Side-chain swaps in a minibinder against a tautomerase-like protein

The binder covers the edge of a β-strand, the face of a neighbouring helix and a nearby patch of tyrosine and arginine side chains. This surface belongs to a 4-oxalocrotonate tautomerase-like domain-containing protein from Actinomycetes. Every structure and binding outcome here is computed, and none comes from experiment.

Target sequence: MPSIAISIAKGRTPQQIRNLIDAVHKAAVDTVDAVDENVVIVVSEIEHEHYSRGNLTIKESRAGLSNTAETASSK

Starting 70-residue minibinder: SPNPLGMGIRVKVEDGNPEREARLLVRVLEAIRNMPDVSPAMKVKIQAAIDLVKKKGPSEVNPDDVPVHQ

Predicted structure:
């Protein structure tokens, strides 16, 4: 039973997430000879404050913060 | 894009075969890359993730962090 877990930051419409699931499902059925009902897909939408790279969250990066010591405008 | 997507992808197949898992992960990444909502900058990151999977085998992949598991 193929299992696909996708984490993605919030910002997409419900239709975009539905289209993602459909595309991934078709890829799984075609690639591993899976029966449709045996494909498991989980999409987890992640708050911008809950994902970081280089010790900056998505929220901080959009605010123009850096990953070094705090600046006067850091949050 | 200046706003990272925070996308991580992990796949498993029933028999745990690493070749089948790598193939599935590549095809999943290709399907995502071909979606009309994916920006050109993200397509570049996804292609780099595909190339990494083909070189190093399956692992959790984050297109924003290419390479993800060097």

In the starting model, binder residues Gly8, Arg10 and Lys12 pair through their backbones with target Ser7, Ala5 and Ser3. The binder's first helix lies along target Leu20 to Val32, and its loops reach target Tyr51, Arg53, Ile58 and Arg62. Each mutant is made from the best design so far, called the current lead, and compared with it. Swaps always name binder residues.

1. Arg10Lys produces unaltered binding in the prediction. Either residue hydrogen-bonds to target Ala5 through its backbone, which probably explains why exchanging one long, positive side chain for another matters little. The starting design remains the current lead.

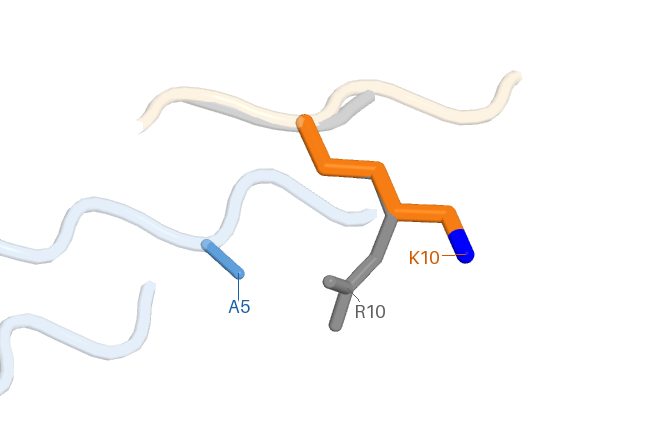
Arg10Lys beside target Ala5, with the old side chain gray, the new one orange and the target's residues blue. Here and below, any dashes link polar atoms that lie close in one sampled model; a bond that most other predictions lack is treated as absent in the text.

2. With Gly6Asp, the binder is predicted to hold the target more firmly. Glycine only grazes the surface, whereas aspartate forms backbone hydrogen bonds with target Ala9 and Tyr51, rests against both and against Ile58, and makes a salt bridge with Arg53. Binder Leu5 and Met7 also gain hydrogen bonds, although Asp64 loses one. An acidic group near target arginines plausibly helps seat this loop. Asp6 is carried forward.

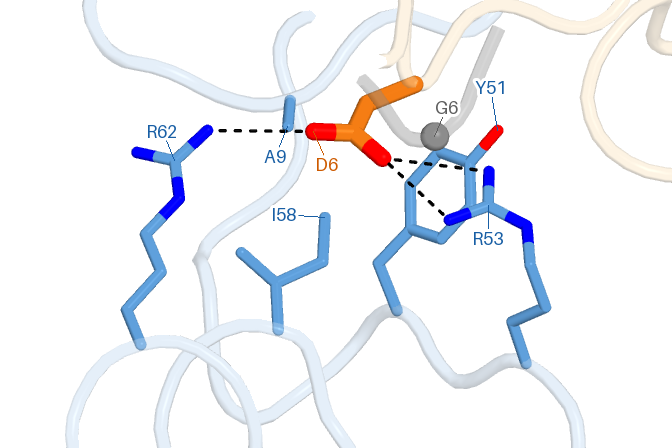
Gly6Asp with target Ala9, Tyr51, Arg53, Ile58 and Arg62.

3. Gly8Arg/Glu14Gln is expected to leave the binder gripping the target more tightly. Position 8 keeps its backbone pairing with target Ser7, and position 14 still hydrogen-bonds to the backbone of target Met1. These contacts do not explain the gain, and neither swap can be credited alone. Both join Asp6 in the current lead.

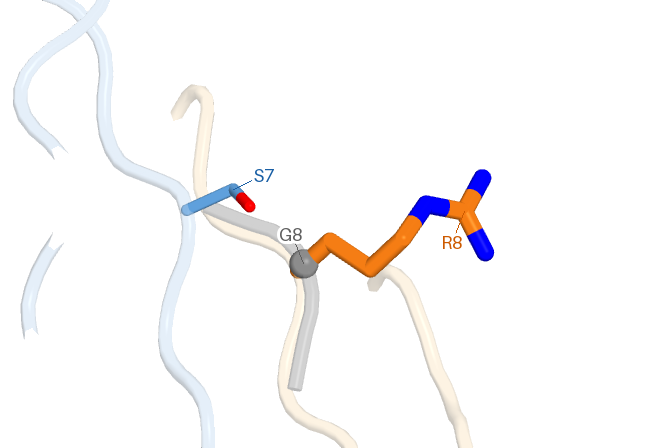
Gly8Arg beside target Ser7.

4. Engineered into the current lead, Asp6Ile/Arg20Glu loosens predicted binding. Isoleucine keeps the backbone bond to target Ala9 but cannot replace the salt bridges that Asp6 now makes with target Arg53 and Arg62. Binder Arg20 only brushes target Val32, and glutamate there finds no lasting partner. Binder Asn62 also loses its hydrogen bond to target Tyr51. Either swap could be responsible, and both are dropped.

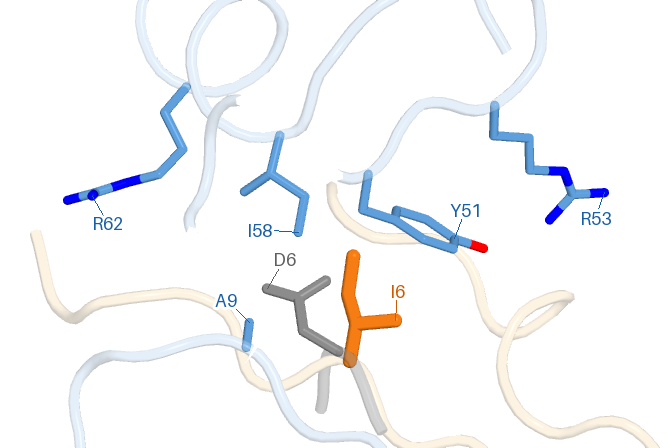
Asp6Ile with target Ala9, Tyr51, Arg53, Ile58 and Arg62.

5. The Asp37His swap is neutral for computed binding. Aspartate hydrogen-bonds to target Gln16, while histidine makes no persistent contact, suggesting that this loop bond contributes little. The current lead keeps Asp37.

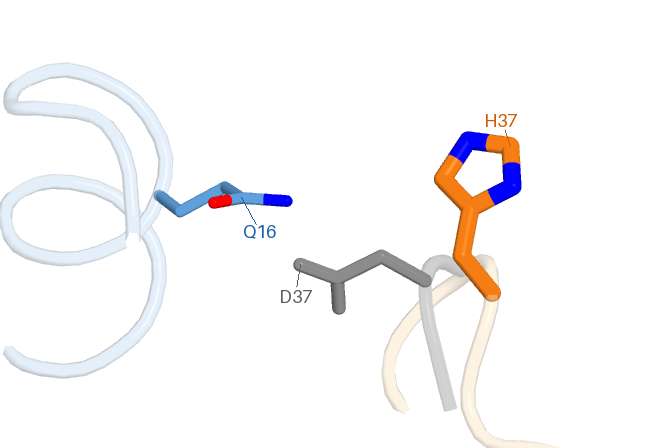
Asp37His near target Gln16.

6. With Ile9Met, the modelled association seems to deteriorate. Isoleucine in the binder strand sits against target Ile6, but methionine meets target Ile8 in a shifted pose. Binder Arg8 takes over the backbone pairing with target Ala9 from Asp6. The shorter, β-branched isoleucine may fit the original strand alignment better, and it stays.

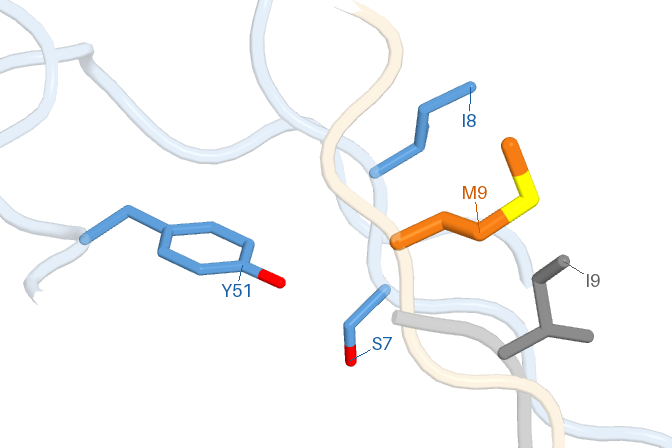
Ile9Met with target Ser7, Ile8 and Tyr51, the old binder laid onto the new pose.

7. What Arg10Leu produces is weaker predicted binding. The backbone at position 10 pairs with target Ser7 instead of Ala5, and binder Asp6 loses its salt bridge to target Arg62. The altered pairing may contribute to the loss, and it suggests that a side chain can matter even where the contact runs through the backbone. Arg10 is retained.

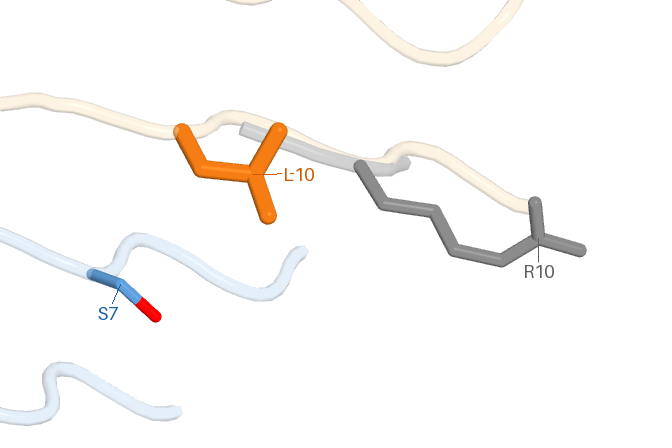
Arg10Leu beside target Ser7, the old binder laid onto the new pose.

8. With Arg23Lys, the binder is predicted to hold the target just as firmly. Both side chains reach from the first helix to lie against target Thr31, and their long hydrocarbon stems probably serve equally well. The current lead is unchanged.

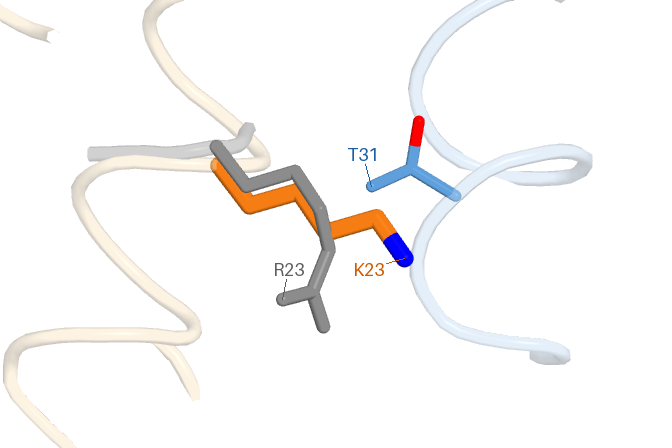
Arg23Lys beside target Thr31.

9. Leu5Lys/Arg10Ile is expected to leave binding about as tight as before. Position 5 loses its backbone hydrogen bond to target Arg12, and position 10 moves from target Ala5 to Ser7 as the pose shifts. Binder Asp6 gives up target Ala9 and the Arg53 salt bridge, while binder Arg8 gains contacts with Ala9 and Tyr51 that may compensate. A changed strand pairing is therefore not always costly in these models. Neither swap is kept.

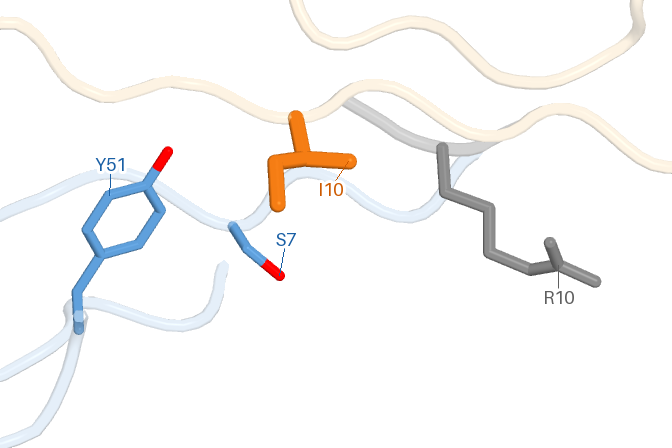
Arg10Ile with target Ser7 and Tyr51, the old binder laid onto the new pose.

10. Introduced into the current lead, Arg20Ile/Asp37Thr preserves computed binding. Position 20 skims target Val32 with either side chain, and Thr37 leans on target Gln16 where aspartate makes a hydrogen bond. Both positions appear peripheral, and the pair is not adopted.

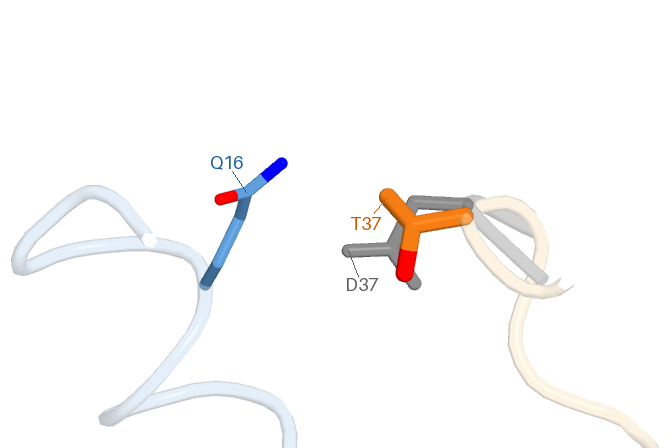
Asp37Thr beside target Gln16.

11. The Ala31Tyr swap hurts predicted binding. Alanine in the binder helix meets target Ala23, while tyrosine also reaches target Lys26 and Ala27, and binder Arg27 gains a salt bridge to target Asp30. However, binder Leu5 loses its bond to target Arg12, and Asp64 no longer rests on target Arg53. The large ring may disturb the overall seating despite adding local contacts. Ala31 stays.

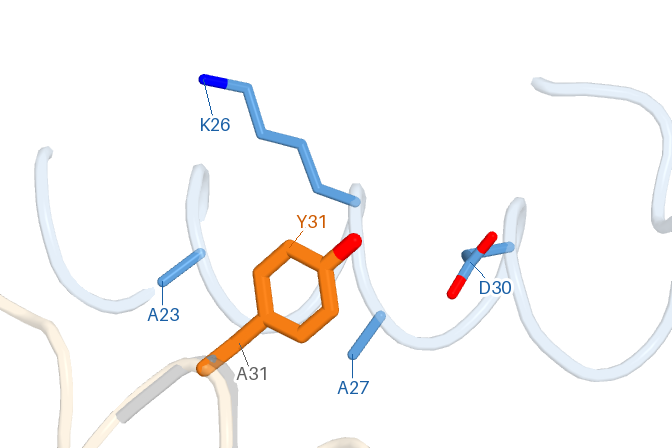
Ala31Tyr with target Ala23, Lys26, Ala27 and Asp30.

12. With Asp6Gly, the modelled association seems to hold. Glycine gives up both salt bridges but keeps the backbone bond to target Ala9, while binder Leu24 and Val28 gain contact with target Ile4. The salt bridges thus appear dispensable in a binder carrying Arg8 and Gln14, despite the gain in mutant 2. A residue's value can depend on the rest of the sequence. The current lead keeps Asp6.

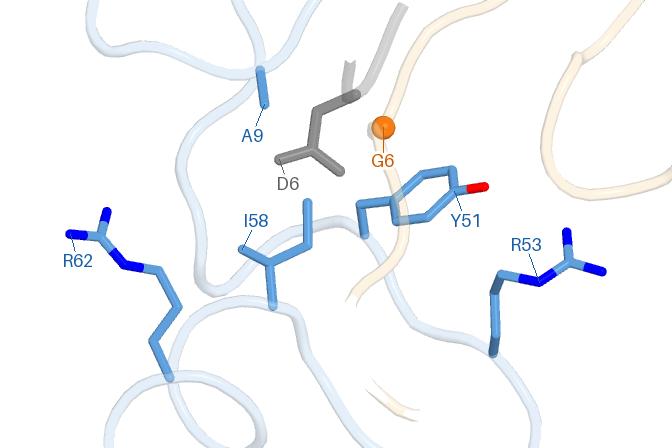
Asp6Gly with target Ala9, Tyr51, Arg53, Ile58 and Arg62.

13. Ile32Phe produces far weaker binding in the prediction. Isoleucine in the binder helix nestles against target Leu20 and Val24. Phenylalanine keeps Leu20 but trades Val24 for target Ile8, while binder Met7 loses target Ile6 and binder Met35 loses target Asn19. The rigid ring is probably too bulky for this hydrophobic seam, and the swap is discarded.

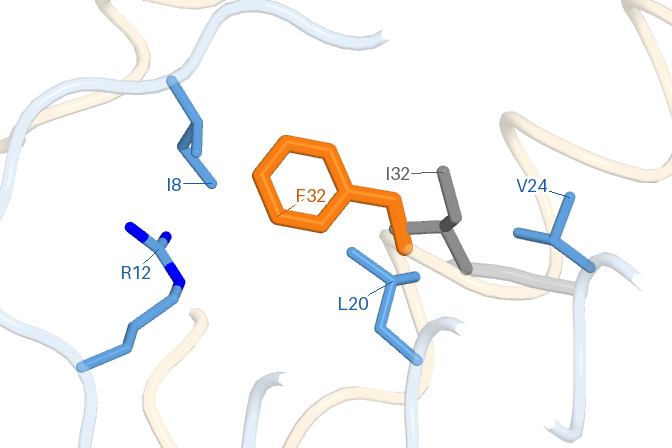
Ile32Phe with target Ile8, Arg12, Leu20 and Val24.

14. With Asp6Phe, the binder is predicted to hold the target less firmly. Phenylalanine makes only glancing contact with target Ser7 and Ile8, losing both salt bridges and the backbone bond to Ala9. Because glycine is tolerated here, poorly accommodated bulk is a likelier cause than lost charge alone. Asp6 remains.

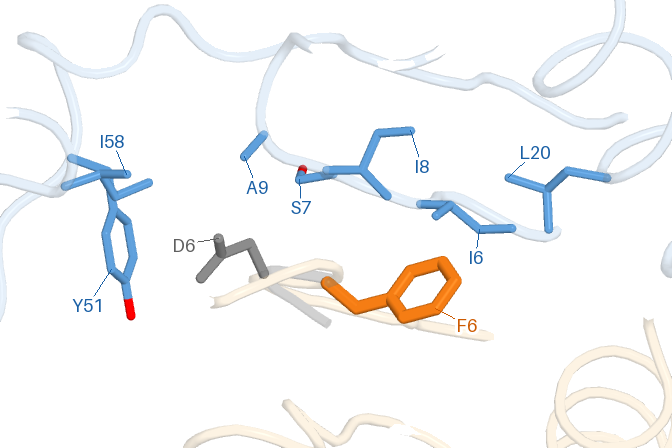
Asp6Phe with target Ile6, Ser7, Ile8, Ala9, Leu20, Tyr51 and Ile58.

15. Val11Lys/Asn62His is expected to leave the binder attached far less tightly. Valine in the binder strand presses against target Ile4, whereas lysine scarcely reaches target Ser3. Histidine loses the hydrogen bond from loop position 62 to target Tyr51. Placing a charge at a hydrophobic contact is a plausible cause, but the two effects cannot be separated. Both swaps are dropped.

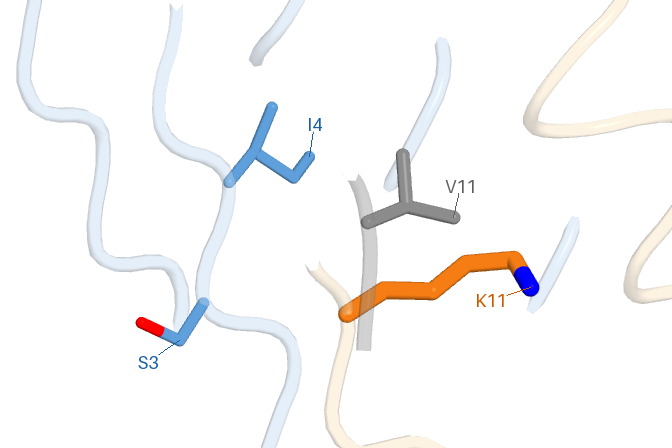
Val11Lys with target Ser3 and Ile4.

16. Built into the current lead, Arg27Asn preserves predicted binding. Arginine in the binder helix lies against target Thr31, and the shorter asparagine hydrogen-bonds to that same residue, apparently an even exchange. The swap is not carried forward.

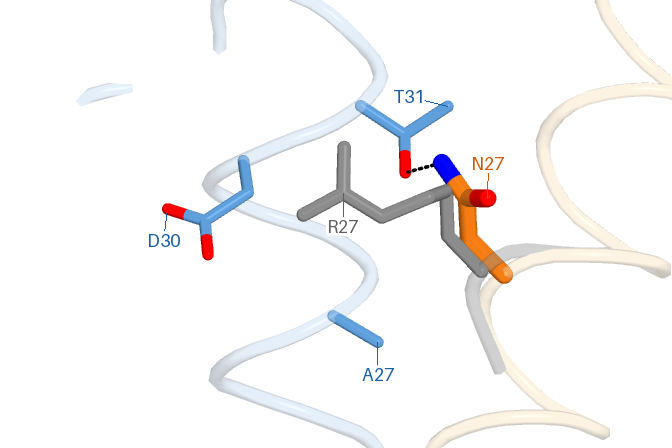
Arg27Asn with target Ala27, Asp30 and Thr31.

The best design overall is mutant 3, which carries Gly6Asp/Gly8Arg/Glu14Gln. It is predicted to bind far better than the starting design, and its interface is modelled with confidence.

Final sequence: SPNPLDMRIRVKVQDGNPEREARLLVRVLEAIRNMPDVSPAMKVKIQAAIDLVKKKGPSEVNPDDVPVHQ

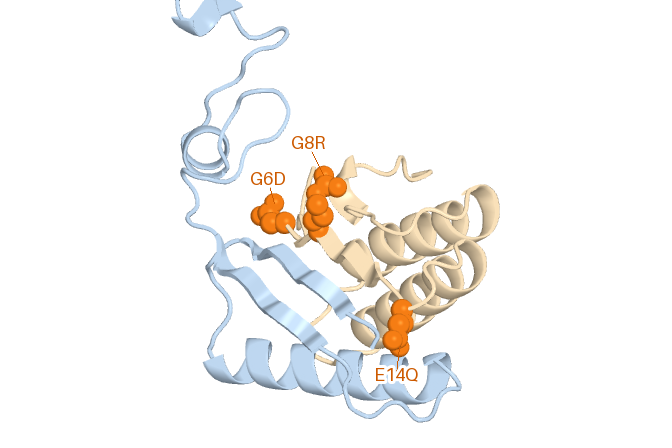
The whole final complex, with the target pale blue, the binder pale orange and the side chains that differ from the start as orange spheres.

Against this target, the predictions favor a binder whose backbone at positions 6, 8, 10 and 12 pairs with target Ala9, Ser7, Ala5 and Ser3. Beside this pairing, they favor compact hydrophobic side chains: binder Ile9 on target Ile6, Val11 on target Ile4, Ala31 on target Ala23, and Ile32 on target Leu20 and Val24. Binder position 6 suits aspartate, facing target Arg53 and Arg62, although glycine serves about as well once the favored Arg8 and Gln14 pair is present. Arginine or lysine at position 10 keeps the strand alignment, while binder positions 20, 23, 27 and 37 allow some variation.

The predictions disfavor aromatic bulk at binder positions 6, 31 and especially 32, along with methionine at 9 and leucine at 10. They also weigh against Asp6Ile/Arg20Glu and, strongly, Val11Lys/Asn62His, each judged only as a pair.